# Single swaps in a minibinder against a DUF6673 domain-containing protein

The target is a DUF6673 domain-containing protein.

Target sequence: MVIHGVILDFSLYNSKNIQMRERYFEELKKMRSIKQDMQANKTEKEKTEYLCKRIKKMFDSVFGSGTGVKICGEEDDLLVCMDAYERLVNEQMRQQKRYKGIMRNLGNLSKGTSKK

Starting minibinder sequence: DEEENLASLASLLIIFFKLPSKTEELKKIGKRSYRLFAKAVKPYVDKNEELREIAKEVEEAFKKQ

All structures and effects on binding described here are a prediction model's presumably reasonable estimates, not measurements.

## 1. Mutant I29L

Ile29, in the binder's second helix, rests against target Leu79, Met82 and Asp83. Swapping it for leucine has a positive predicted effect, and this mutant replaces the starting design as the parent for the next swap.

Leu29 touches the same three residues, so its different branching may simply fit them better. Farther away, binder Asn5 leaves target Phe25, meets Val89 and forms hydrogen bonds to Tyr24 and Gln92, which may also contribute.

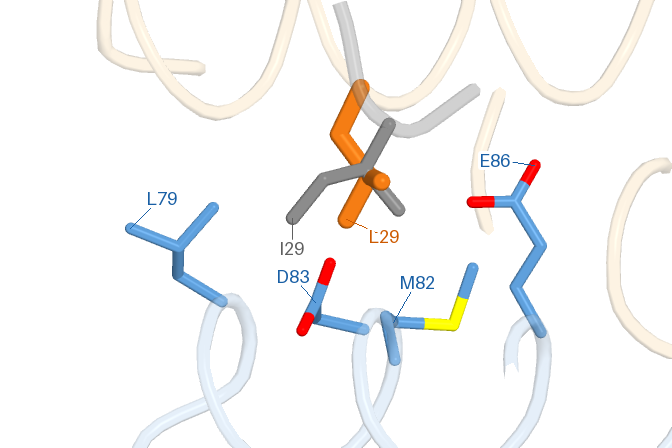
I29L beside target Leu79, Met82, Asp83 and Glu86, with the old side chain in gray, the new one in orange and target residues in blue. Only one of the repeated predictions is pictured each time, with dashes for its possible hydrogen bonds; the text counts only contacts that most of the models share.

## 2. Mutant L19Q

Leu19, in the loop after the binder's first helix, lies against target Lys47. With glutamine in its place, the predicted effect is negative and the parent stays.

Gln19 contacts target Leu78 instead, and binder Asn5 loses its hold on target Tyr24 and Val89. Lysine has a long hydrocarbon stem beneath its charge, which leucine probably covers better than a polar amide does.

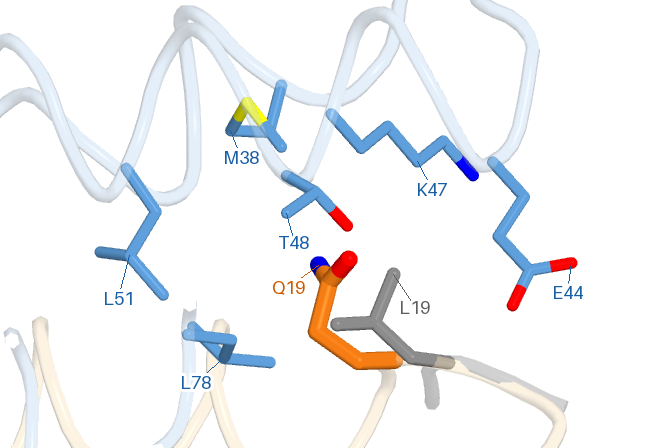
L19Q among target Met38, Glu44, Lys47, Thr48, Leu51 and Leu78.

## 3. Mutant I15R

This swap puts arginine in place of Ile15, which reaches from the binder's first helix to target Ile34, Lys35, Met38 and Leu51. The predicted effect is strongly negative, so isoleucine is kept.

The mutant cannot be placed on the target with confidence, leaving its contacts unknown. A long, charged side chain is presumably hard to bury in this largely hydrophobic patch, especially beside a lysine.

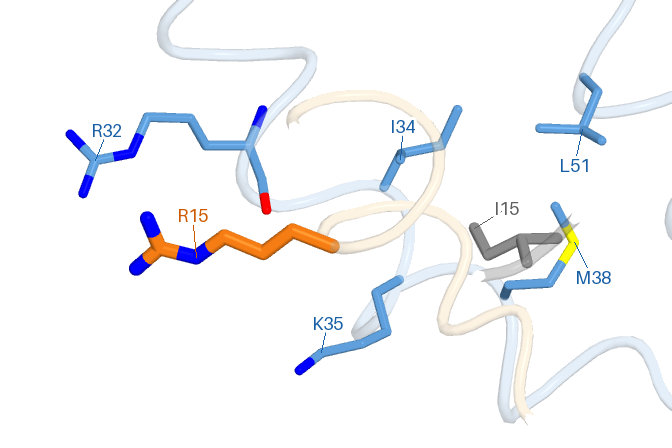
I15R laid onto the parent's pose, with target Arg32, Ile34, Lys35, Met38 and Leu51.

## 4. Mutant L9F

Binder Leu9, a first-helix residue touching target Tyr85 and Val89, becomes phenylalanine. A large positive effect is predicted, and the new parent is I29L+L9F.

Phe9 keeps both partners and also reaches target Glu86. The broader ring probably covers this surface more fully and suits the aromatic Tyr85. Nearby, binder Leu12 picks up target Met31, and binder Glu4 takes over from Asn5 against target Leu28.

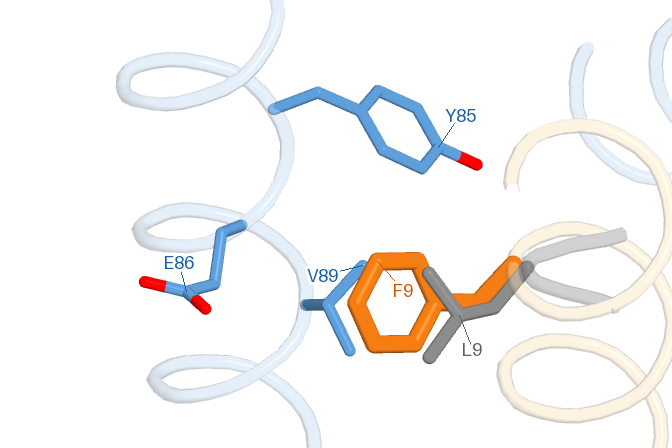
L9F with target Tyr85, Glu86 and Val89.

## 5. Mutant I14K

Ile14 in the binder's first helix leans on target Lys35. Changing it to lysine is negative in the prediction, and the swap is dropped.

Lys14 makes no consistent contact with the target. The likely cost is the loss of nonpolar contact with the stem of Lys35, perhaps compounded by repulsion between the two positive charges.

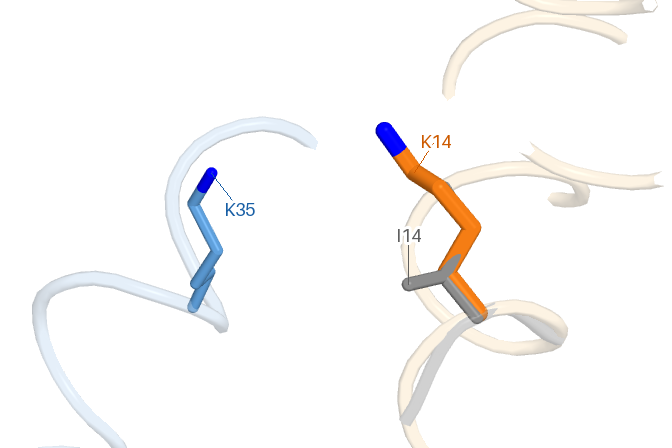
I14K next to target Lys35.

## 6. Mutant R32G

The binder's Arg32, in its second helix, forms salt bridges with target Asp83 and Glu86. Glycine here has a strongly negative predicted effect, and the parent is retained.

No reliable bound arrangement emerges for this mutant. Glycine has no side chain to pair with the two acids, and its flexibility tends to destabilize helices, so either factor could be responsible.

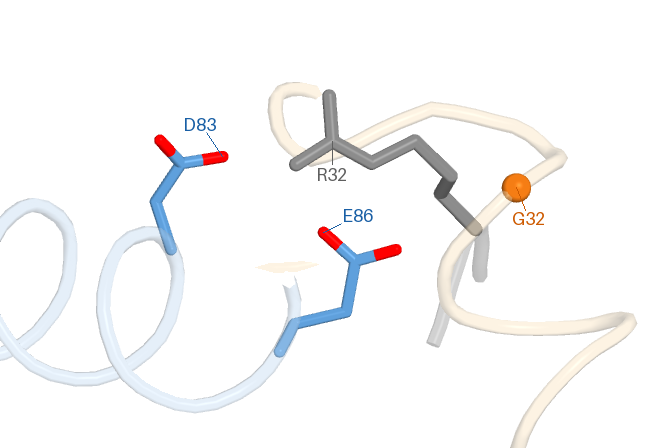
Binder swap R32G with target Asp83 and Glu86.

## 7. Mutant R32H

Histidine now replaces the same binder arginine, the partner of target Asp83 and Glu86. The predicted effect is again large and negative, and arginine stays.

His32 touches Glu86 and hydrogen-bonds to it, but neither salt bridge survives. Among other shifts, binder Asn5 loses target Val89, while binder Glu2 gains a salt bridge to target Lys100. Histidine is shorter and mostly neutral, so both swaps at this position suggest that the acidic pair needs a positive charge with reach.

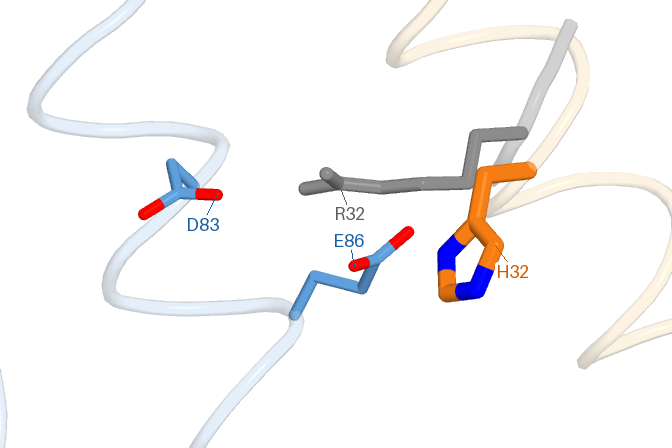
Binder swap R32H with target Asp83 and Glu86.

## 8. Mutant P20R

Pro20 sits in the binder's loop against target Glu44 and is exchanged for arginine. The prediction is strongly negative, so the parent keeps its proline.

Although arginine could in principle pair with glutamate, the modelled complex is too uncertain to assign contacts. One possibility is that proline's restricted backbone holds the loop in a shape that fits the target.

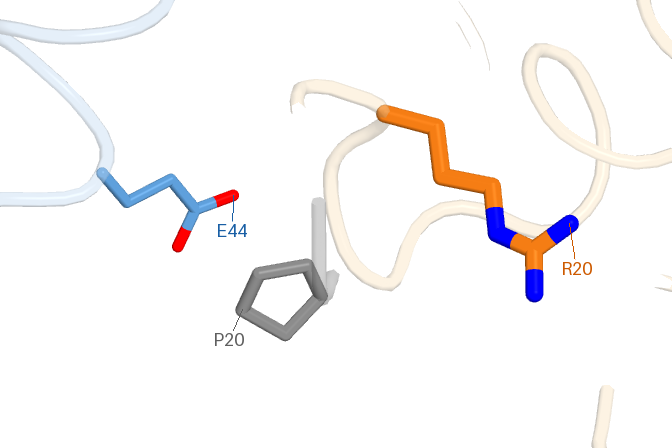
P20R superimposed on the parent's pose, with target Glu44.

## 9. Mutant E50T

Glu50, in the binder's third helix, makes a salt bridge with the target's Arg32. Threonine at this position gives a negative predicted effect and is not carried forward.

Thr50 only grazes that arginine, and is probably too short and too neutral to stand in for glutamate. Added contacts of binder Glu4 with target Lys29 and binder Arg32 with target Glu86 apparently do not compensate.

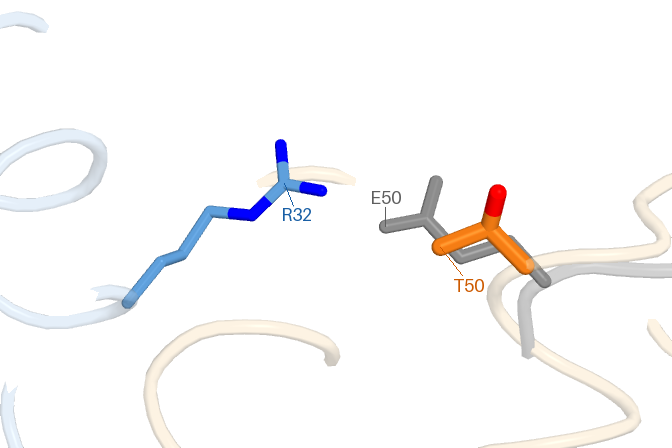
E50T opposite target Arg32.

## 10. Mutant S8A

Ser8 in the binder's first helix touches target Leu28 and hydrogen-bonds to its backbone. When it becomes alanine, the predicted effect is positive, making I29L+L9F+S8A the parent.

Ala8 gives up the hydrogen bond but nestles against both Leu28 and Met31 of the target. Alanine favors helices and suits nonpolar neighbors, which may outweigh the lost bond. The gain comes even though binder Glu4 loses its contact with target Leu28 and its salt bridge to target Arg32.

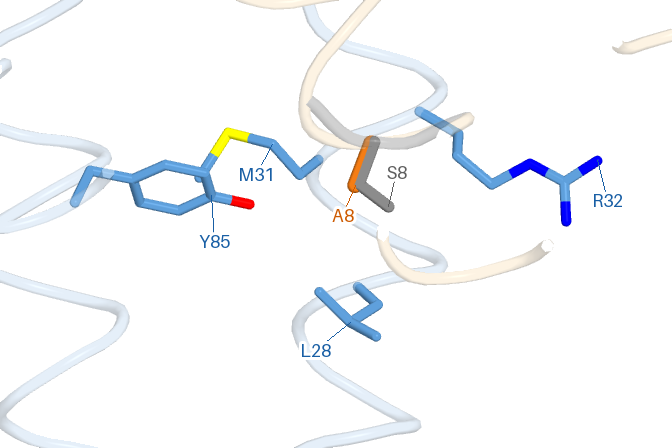
S8A among target Leu28, Met31, Arg32 and Tyr85.

## 11. Mutant A7R

Arginine is swapped in for binder Ala7, a first-helix residue that abuts target Arg32. Its predicted effect is negative, and alanine remains.

Arg7 brings a positive charge close to the target's arginine. Binder Ser11 loses its packing against that residue and binder Glu50 its salt bridge, although binder Glu4 gains one. Repulsion plausibly disturbs a target side chain on which several binder residues depend.

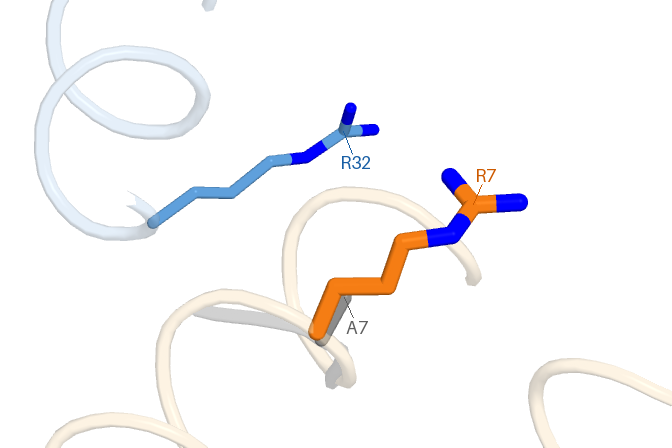
A7R beside target Arg32.

## 12. Mutant L19N

Binder Leu19, the loop residue against target Lys47, is changed to asparagine. The result is a large negative predicted effect, and the parent stands.

Asn19 still touches Lys47 and adds target Glu44, so the contacts alone do not explain the size of the drop. Taken with L19Q, it suggests that this position needs a hydrophobic side chain, since partly burying an amide carries a cost in lost hydration.

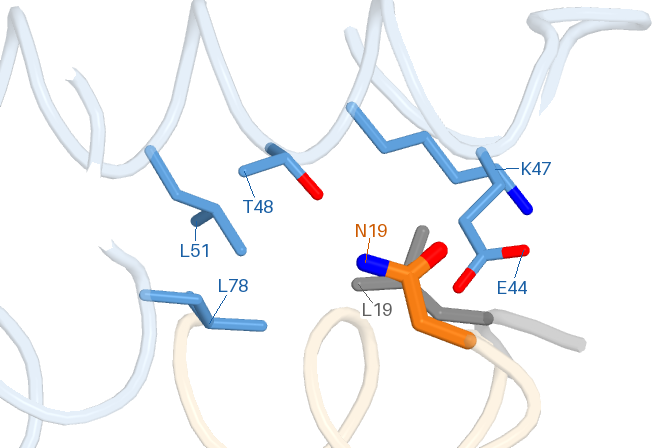
L19N among target Glu44, Lys47, Thr48, Leu51 and Leu78.

## 13. Mutant S11V

Ser11 in the binder's first helix lies along target Arg32 and hydrogen-bonds to its backbone. The predicted effect of valine here is roughly neutral, and the parent keeps serine.

Val11 cannot make the side-chain hydrogen bond but touches target Arg32 and Lys35, while binder Ile14 loses its own contact with Lys35. The gains and losses appear to cancel.

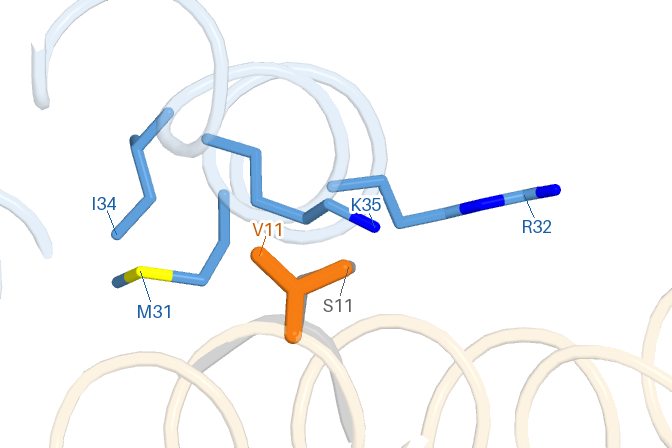
S11V with target Met31, Arg32, Ile34 and Lys35.

## 14. Mutant L26Y

Tyrosine replaces Leu26, which extends from the binder's second helix to target Leu78 and Leu79. This swap is strongly negative in the prediction and is set aside.

Tyr26 meets the same two leucines, and a few contacts are even added elsewhere, so there is no obvious explanation in the contacts. The bulky, hydroxyl-tipped ring may fit poorly in a space suited to an aliphatic side chain.

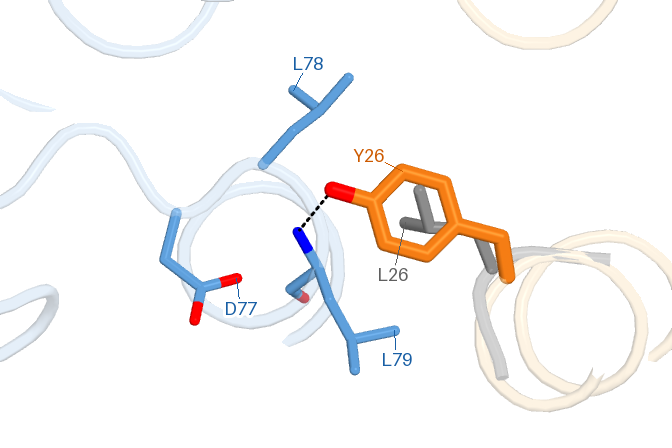
L26Y with target Asp77, Leu78 and Leu79.

## 15. Mutant N5L

Asn5, early in the binder's first helix, hydrogen-bonds to target Tyr24, Gln92 and the backbone of Val89. For leucine in its place, the predicted effect is large and negative, so asparagine is retained.

Leu5 touches target Leu28, Val89 and Gln92, but its side chain cannot form hydrogen bonds. Binder Glu2 also trades target Met93 and Gln96 for a salt bridge with Lys100. The amide probably anchors this end of the helix in a way that nonpolar contact cannot.

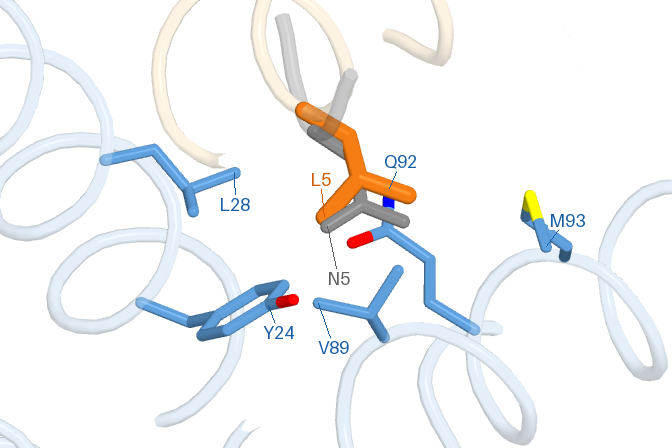
N5L among target Tyr24, Leu28, Val89, Gln92 and Met93.

## 16. Mutant L26N

Binder Leu26, the partner of target Leu78 and Leu79, becomes asparagine. The predicted effect is negative, leaving the parent unchanged.

Asn26 loses Leu78 and only brushes Leu79, likely because it is too small and polar to cover them. Together with L26Y, this points to a preference for a medium-sized hydrophobic side chain.

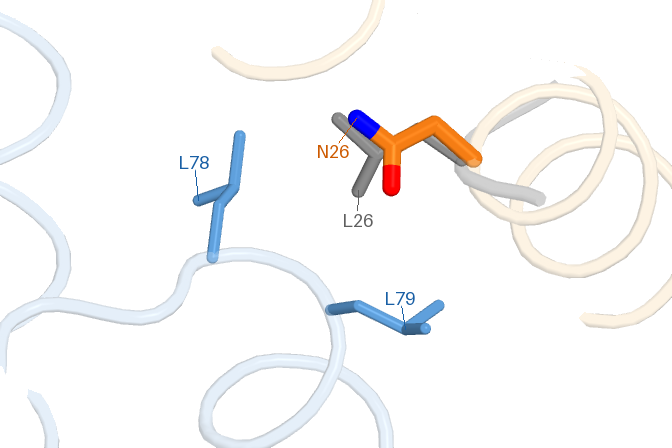
L26N with target Leu78 and Leu79.

## The best design and what the target wants

The best design of the series is I29L+L9F+S8A, whose combined predicted effect relative to the start is strongly positive and whose interface is modelled with confidence.

Final sequence: DEEENLAAFASLLIIFFKLPSKTEELKKLGKRSYRLFAKAVKPYVDKNEELREIAKEVEEAFKKQ

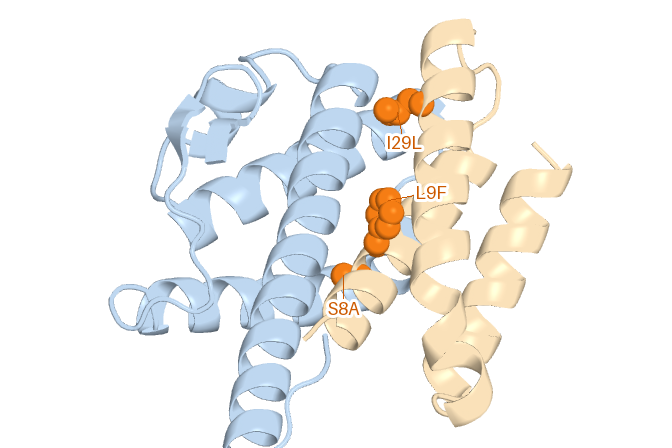
The whole final complex, with the target in pale blue, the binder in pale orange and the side chains that differ from the start as orange spheres.

The predictions favor a hydrophobic center with side chains sized to each site. On the binder's first helix, that means a small Ala8 against target Leu28 and Met31, an aromatic Phe9 against Tyr85 and Val89, and an aliphatic Ile15 against Ile34, Met38 and Leu51. Binder Leu12 and Phe16, which are not varied, extend this surface over target Met82. On the second helix, leucines at 26 and 29 suit the target patch of Leu78, Leu79 and Met82. Binder Ile14, Leu19 and Pro20 show that nonpolar residues can be preferred even beside charged target side chains.

Around this center, the predictions favor specific polar partners: binder Asn5 for target Tyr24, Gln92 and the Val89 backbone, binder Arg32 for target Asp83 and Glu86, and binder Glu50 for target Arg32. The serine hydrogen bonds at binder positions 8 and 11 appear dispensable.

The changes to avoid, by these predictions, are positive charge at binder positions 7, 14 and 15, amides at 19 and 26, tyrosine at 26, arginine in place of the loop proline, and swaps that remove the polar pairings at 5, 32 and 50.